Interviewer: The target is a putative tellurium resistance protein: MAARTGLQRVSIGVGWDITPSVANLDLDLAAFALPSTGVVRSDKDFVFFNNLSACDGAIKLTSDAAVFRGWREEMTVDTGALPPDIERVRIAVSSYGGEGPFRQFPAGFVELWDSGAGQLARCDLGIFAEERALVYADLRRDRDRWVIDARGEPHDDLASVARSMGVKV

The starting binder is a nanobody, numbered sequentially like the target: EVQLQASGGGLVQAGGSLRLSCAASRSDFSKLLVGWYRQAPGKQRELVASITSRGGALYPDSVKGRFAISRDNAENTVYLQMNSLKPEDTAVYYCNTRSIDGTGFWGQGTQVTVSS

In silico complex, binder last:
């Protein structure tokens, strides 16, 4: 009988089928470290393409072009290294380039893995074909462990996601 | 309007080096993400390096260890140092930035040609 454990080291990845028609497109991952107020402590806790880490490296975005599991970009979260006042890490994905909506990414996806439990979630972005940005999931502190809350909250763009959590953009 | 211009290309022998420059006439250049991309004839444009406003750099495996991106915010310039060049690196090189509303900004590129 296996005991249920909380999240430890979480990896979130995005990918799609690359063809000539999508050469200048990208899916961007973002993460927000949130205290109980639901707004970032400062803009430094918004991790994205122009701010690659937060919380002393507990949250990191890498695009070293590693193709692990077919990913174009990876966000990592070390839950054990998160500051005590951080209650949630909110994960978002957004579209860059082209006409904007997720439908422009063939077989576009976002998925979540945990170092202990393996693959926990996968979302086909075709479900959100007309959207341009999505709050995908929260990692939430639940007393003595971390758990995942599925989301699916669409936004107009990453700027809208960031504003909803107190980032001045 | 943001417009990043690439320069410094030329003809070089395999194994040689070139240093490309990316500049914009803007006071906020130091706050921009800058990406270097290349496009060979008949090929897709591909990222070869990026640098954040705070200096975090990223590279694909095809150039890692050979290319180095850096920025000089006093001169409003981002550089791409390309070492150990191969004929496969022959391409037009572009620099750009992107906005969190999902749009990108491109300028003219600079030709790099690596001969055998």
């Amino acid at each position: 009988m296996a005991a249920r454990t909380g999240l430890q080291r979480v990896s979130i990845g995005v990918g799609w089928d690359i063809t000539p028609s999508v050469a200048n497109l990208d899916l961007d991952l973002a993460a927000f470290a949130l205290p109980s107020t639901g707004v970032v402590r400062s803009d430094k806790d918004f991790v994205f393409f122009n701010n690659l880490s937060a919380c002393d490296g507990a949250i990191k975005l890498t695009s070293d072009a590693a193709v692990f599991r077919g990913w174009r970009e990876e966000m990592t979260v070390d839950t054990g290294a998160l500051p005590p006042d951080i209650e949630r890490v909110r994960i978002a994905v957004s579209s860059y380039g082209g006409e904007g909506p997720f439908r422009q990414f063939p077989a576009g996806f976002v998925e979540l893995w945990d170092s202990g439990a393996g693959q926990l979630a996968r979302c086909d972005l075709g479900i959100f074909a007309e959207e341009r940005a999505l709050v995908y999931a929260d990692l939430r502190r639940d007393r003595d462990r971390w758990v995942i809350d599925a989301r699916g909250e669409p936004h107009d763009d990453l700027a809208s996601v960031a504003r909803s959590m107190g980032v001045k953009v | 309007e943001v417009q990043l211009q690439a320069s410094g290309g030329g003809l070089v022998q395999a194994g040689g080096s070139l240093r490309l420059s990316c500049a914009a006439s803007r006071s906020d250049f130091s706050k921009l993400l800058v990406g270097w991309y290349r496009q060979a004839p008949g090929k897709q444009r591909e990222l070869v390096a990026s640098i954040t406003s705070r200096g975090g750099a990223l590279y694909p495996d095809s150039v890692k260890g050979r290319f180095a991106i850096s920025r000089d915010n006093a001169e409003n310039t981002v550089y791409l140092q390309m070492n150990s060049l191969k004929p496969e690196d022959t391409a037009v090189y572009y620099c750009n930035t992107r906005s969190i509303d999902g749009t990108g900004f491109w300028g003219q590129g600079t030709q790099v040609t690596v001969s055998s």

Designer: All structures and outcomes here come from computed predictions rather than measurements.

Interviewer: Round one is Thr52→Ala/Thr103→Asn in the binder. Thr52, in CDR2, rests on target Asn50 and Leu52; Thr103, in CDR3, grazes target Tyr96. Is the prediction better, worse or a tie?

Designer: Far worse, with no reliable binding pose. Trimming Thr52 probably costs useful packing, but neither substitution is isolated.

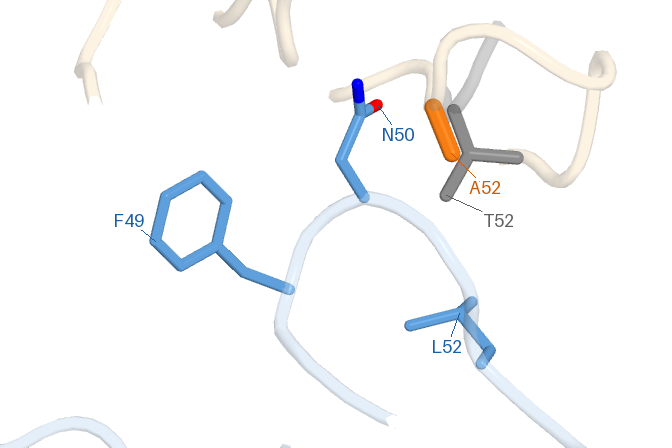
Thr52→Ala, with the old side chain gray, the new one orange, and target Phe49, Asn50 and Leu52 blue. In every panel, a dashed line is a polar contact in that particular model; a bond that most other predictions lack is treated as absent in the text.

Interviewer: Binder Gly104, in CDR3, just brushes target Tyr96. What happens to binding with Gly104→Leu?

Designer: It likely goes down. Leucine packs against Tyr96, but binder Ile100 trades target Phe48 and Phe49 for Phe46, and binder Gln44 loses its hydrogen bond to target Thr19's backbone. Those losses may outweigh the local gain.

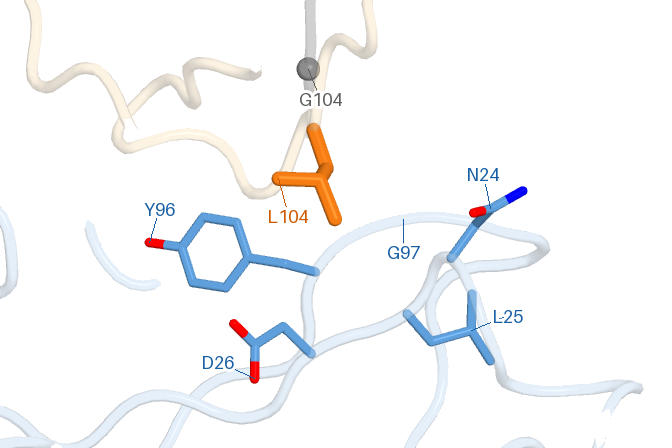
Gly104→Leu beside target Leu25, Tyr96 and Gly97.

Interviewer: Next is Thr52→Phe/Ile100→Met. Thr52 contacts target Asn50 and Leu52. Ile100, in CDR3, nestles among target Phe48, Phe49, Leu158, Ala159 and Val169, bonding backbone to backbone with Ala159. Might this variant bind more poorly?

Designer: Yes, much poorer binding is expected, and no convincing pose emerges. Phenylalanine may be too bulky, or flexible methionine may fit the hydrophobic pocket less well.

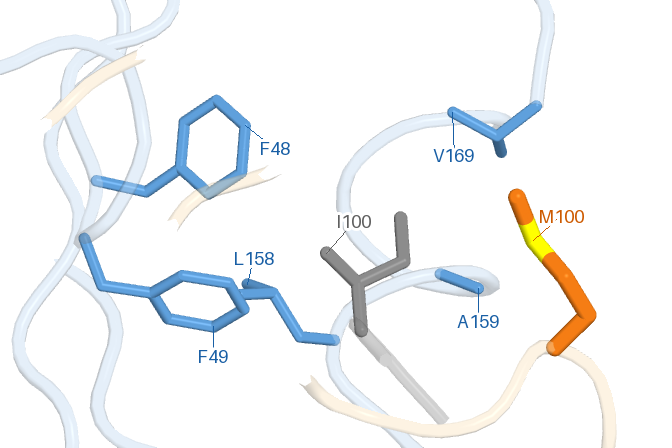
Ile100→Met overlaid on the earlier pose, with target Phe48, Phe49 and Leu158.

Interviewer: Summarise the consequence of Ile100→Tyr alone, in that same pocket.

Designer: Sharply reduced predicted binding, with no dependable pose. The pocket probably cannot accommodate a large ring with a polar tip. The starting design remains the running best.

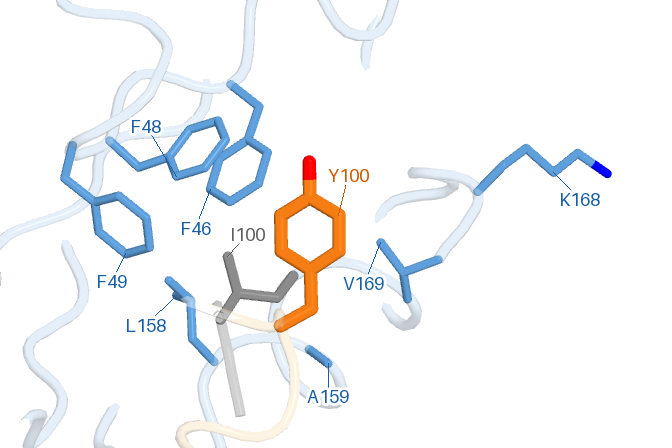
Ile100→Tyr among target Phe46, Phe48, Phe49 and Val169.

Interviewer: Leu33→Ala/Ile100→Leu changes the pocket residue along with CDR1's Leu33, which lies against target Phe49 and Asn50. Is it likely to gain or lose affinity?

Designer: Likely to gain, and both substitutions carry forward. Ala33 keeps both contacts. Leu100 retains the pocket, adding target Phe46 and a backbone hydrogen bond with target Leu158. Binder Ser53 and Asp61 gain hydrogen bonds to target Asn50 and Asp64, respectively, while binder Gln44 exchanges its bond to target Thr19 for contact with Ile18. Leucine's branching may suit the pocket better, though the smaller Ala33 could also help the binder settle.

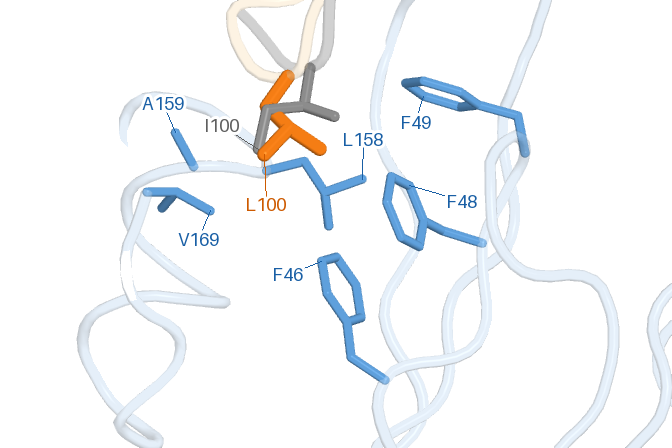
Ile100→Leu among target Phe46, Phe48, Phe49 and Leu158.

Interviewer: Binder Asp101, in CDR3, hardly contacts target Asp157. How would you tag Asp101→Pro: better, worse or tie?

Designer: Far worse in the prediction, which cannot place the binder confidently. Proline restricts the backbone and removes its amide hydrogen, perhaps distorting the loop beside Leu100.

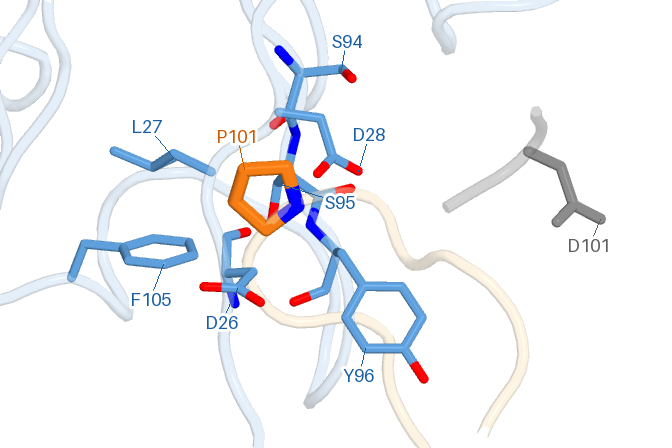
Asp101→Pro overlaid on the earlier pose, with target Asp26, Asp28 and Tyr96.

Interviewer: Binder Ser53, in CDR2, hydrogen-bonds to target Asn50 through both backbone and side chain. What does Ser53→Arg do to binding?

Designer: It likely drops steeply, leaving no trustworthy pose. Long, charged arginine probably cannot reproduce the small hydroxyl's close bond.

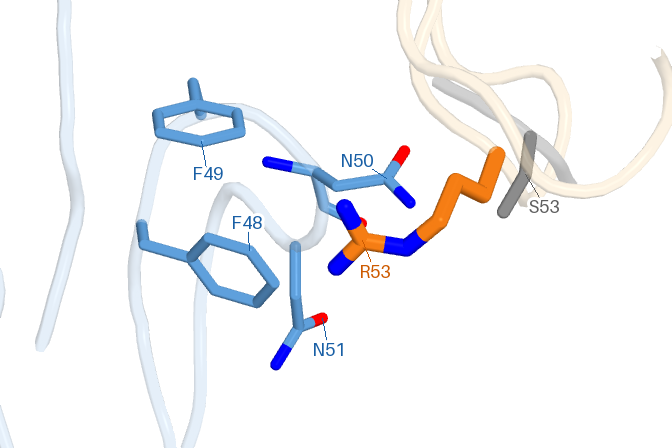
Ser53→Arg overlaid on the earlier pose, with target Phe49, Asn50 and Asn51.

Interviewer: Binder Ser99, in CDR3, skims target Phe49. Might Ser99→Phe bind more poorly?

Designer: No; it should bind better, and it joins the running best. The ring still only skims Phe49. Binder Thr97 gains a backbone hydrogen bond to target Tyr96, while binder Asp61 loses its bond to target Asp64. These contacts don't clearly explain the gain.

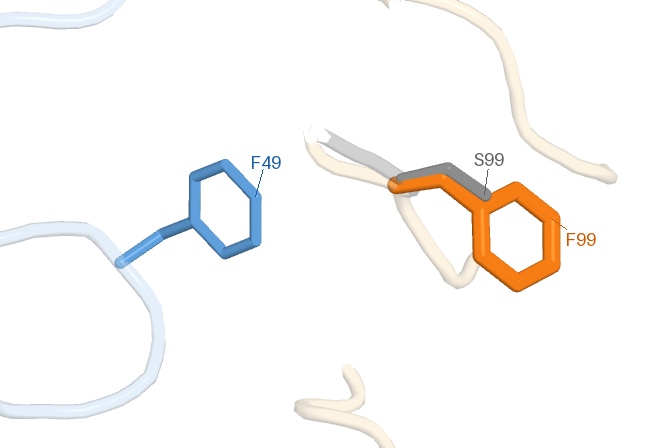
Ser99→Phe beside target Phe49.

Interviewer: Binder Leu32, in CDR1, lightly touches target Asn50, as Phe99 does target Phe49. Summarise the effect of Leu32→Pro/Phe99→Met.

Designer: Greatly reduced binding is predicted. Both light contacts persist and Asp61's bond returns, but binder Leu100 loses target Phe49. Proline might reshape CDR1, or methionine might support CDR3 less well; their effects can't be separated.

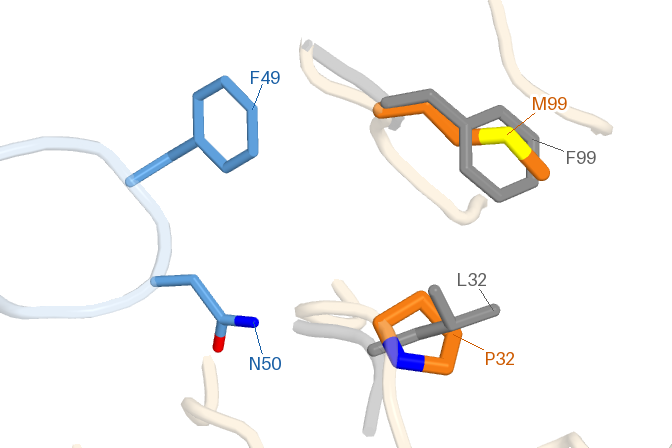
Leu32→Pro/Phe99→Met beside target Phe49 and Asn50.

Interviewer: Binder Leu58, in CDR2, sits against target Leu52 and Ser63. Would Leu58→Phe gain or lose affinity?

Designer: It likely loses a great deal, with no credible pose. A rigid aromatic ring may crowd a patch that fits leucine.

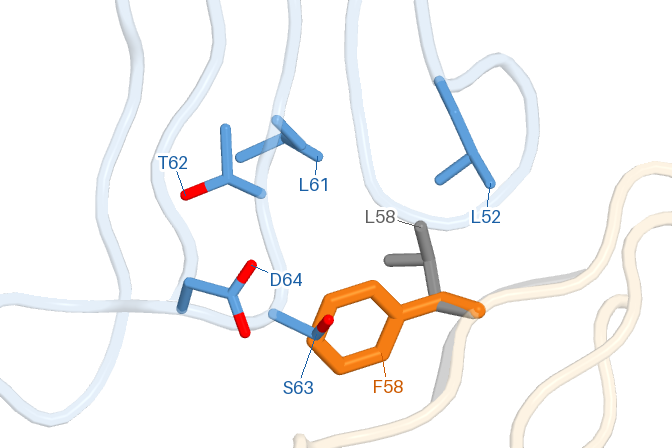
Leu58→Phe overlaid on the earlier pose, with target Leu52, Thr62 and Ser63.

Interviewer: Ser53→Thr/Leu58→Phe pairs that substitution with a change to the serine bonding target Asn50. Better, worse or tie?

Designer: Predicted to be far worse than the running best, again without a reliable pose. Threonine keeps a hydroxyl but doesn't rescue Phe58, so its own effect is unknown.

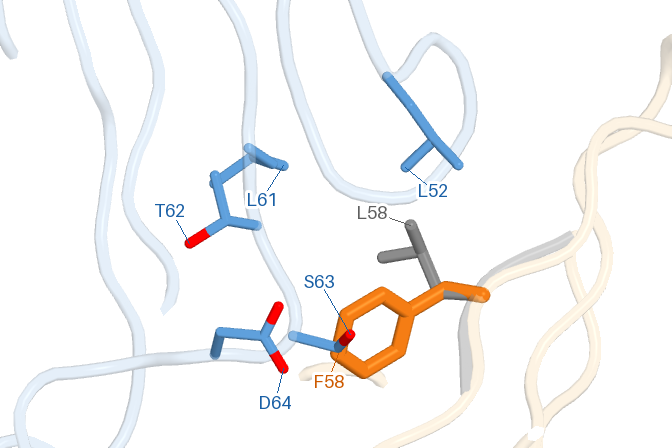
Leu58→Phe from the paired variant, overlaid on the earlier pose near target Leu52 and Ser63.

Interviewer: Binder Arg98, in CDR3, forms salt bridges with target Asp26 and Asp28 and leans on Phe49 and Tyr96. What happens with Arg98→Gln?

Designer: Binding likely falls sharply, and the pose becomes uncertain. Shorter, neutral glutamine cannot form those salt bridges, which suggests the acidic pair needs a positive partner.

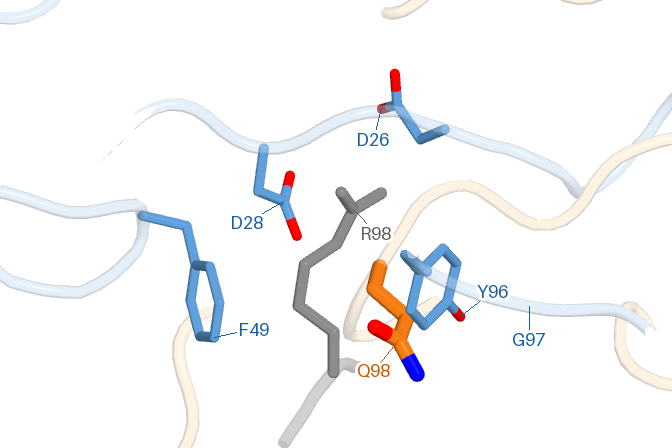
Arg98→Gln overlaid on the earlier pose, with target Asp26, Asp28 and Tyr96.

Interviewer: Back to binder Leu32 and its glancing contact with target Asn50. Might Leu32→Met bind more poorly?

Designer: No; predicted binding is similar. Methionine makes the same faint contact, so this peripheral hydrophobic swap probably matters little. The running best keeps leucine.

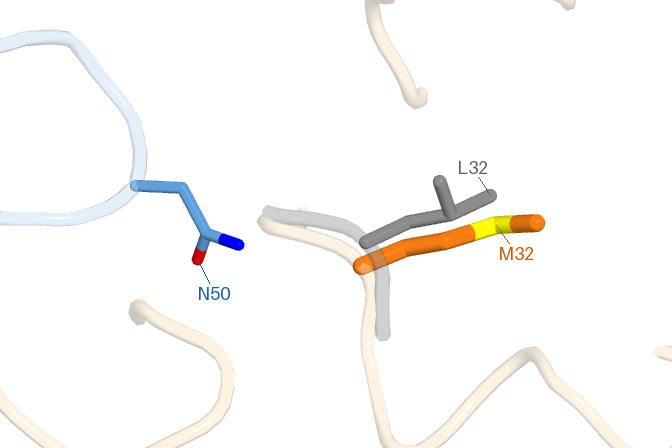
Leu32→Met beside target Asn50.

Interviewer: Binder Asn96, in CDR3, hydrogen-bonds to target Tyr96, and binder Leu100 fills the hydrophobic pocket. Summarise the consequence of Asn96→Glu/Leu100→Phe.

Designer: Much weaker modelled binding. Glu96 keeps that bond and packs against Tyr96, and both it and binder Arg45 gain contact with target Asn24. However, Phe100 loses target Phe49, and binder Thr97 and Trp106 lose their hold on Tyr96. An oversized ring would fit the earlier tyrosine result, but added negative charge could also hurt.

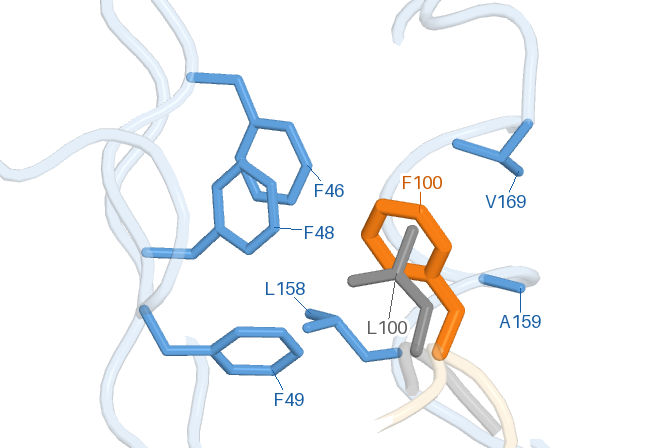
Leu100→Phe among target Phe46, Phe48, Phe49 and Leu158.

Interviewer: Arg98→Leu/Gly102→Ser replaces the arginine bridging target Asp26 and Asp28, plus a CDR3 glycine bonded backbone to backbone with target Gly97. Is affinity gained or lost?

Designer: Likely lost, by a wide margin, with no settled pose. As with glutamine, losing the charge may be enough, so serine's share is unclear.

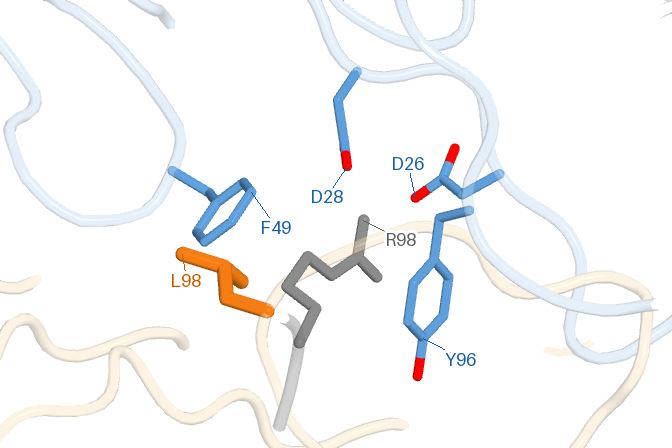
Arg98→Leu overlaid on the earlier pose, with target Asp26, Asp28 and Phe49.

Interviewer: In the running best, binder Gly104 only brushes target Tyr96. Tag Gly104→Leu here: better, worse or tie?

Designer: Better, by prediction, and it is kept. Leu104 lies against target Leu25, Tyr96 and Gly97, and binder Trp106 gains a hydrogen bond to target Asn24's backbone. Binder Asn96, Thr97 and Trp106 give up their interactions with Tyr96. Unlike in round two, the pocket contacts survive, so the intervening substitutions may let the loop accommodate leucine.

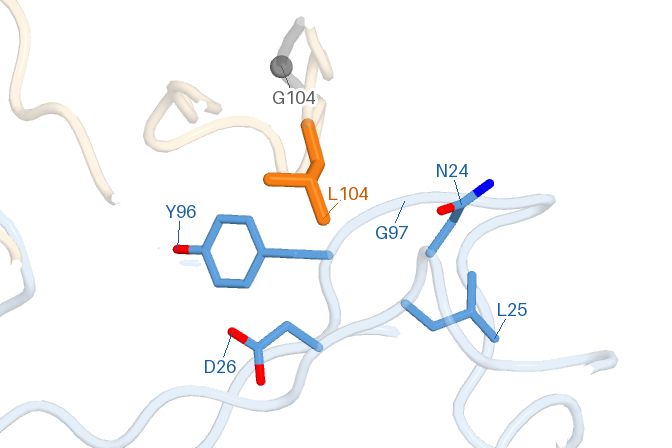
Gly104→Leu with target Asn24, Leu25, Tyr96 and Gly97.

Interviewer: Which design is best overall?

Designer: The one carrying Leu33→Ala/Ser99→Phe/Ile100→Leu/Gly104→Leu, predicted to bind far better than the start, with a confidently modelled interface: EVQLQASGGGLVQAGGSLRLSCAASRSDFSKLAVGWYRQAPGKQRELVASITSRGGALYPDSVKGRFAISRDNAENTVYLQMNSLKPEDTAVYYCNTRFLDGTLFWGQGTQVTVSS

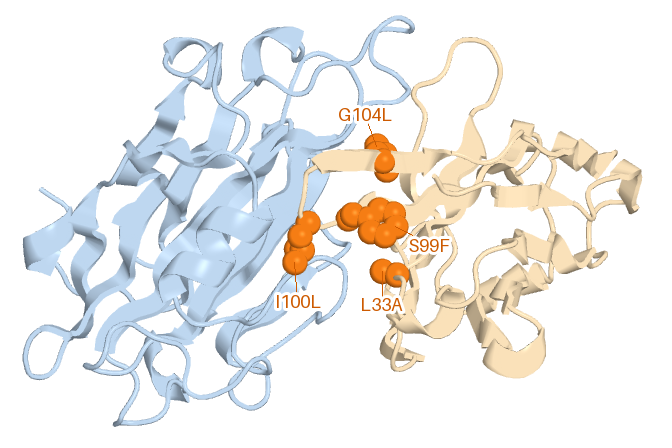
The final complex, with the target pale blue, the binder pale orange and side chains that differ from the start as orange spheres.

Interviewer: What does this target want from a binder?

Designer: The predictions favor a CDR3 with a charged anchor and a hydrophobic one: Arg98 against target Asp26 and Asp28, and aliphatic Leu100 among target Phe46, Phe48, Phe49, Leu158, Ala159 and Val169. Every variant modelled as losing the contact between binder position 100 and target Phe49 fares worse. Backbone bonds from binder Leu100 and Gly102 appear to secure the loop. Phe99 helps for unclear reasons, and Leu104 helps only in the later design.

In the binder's other loops, they favor keeping compact Ala33, Thr52 and Ser53 around target Asn50, and Leu58 against target Leu52. They argue against aromatic rings at binder positions 58 and 100, arginine at 53, a neutral residue at 98, and proline at 101 or possibly 32.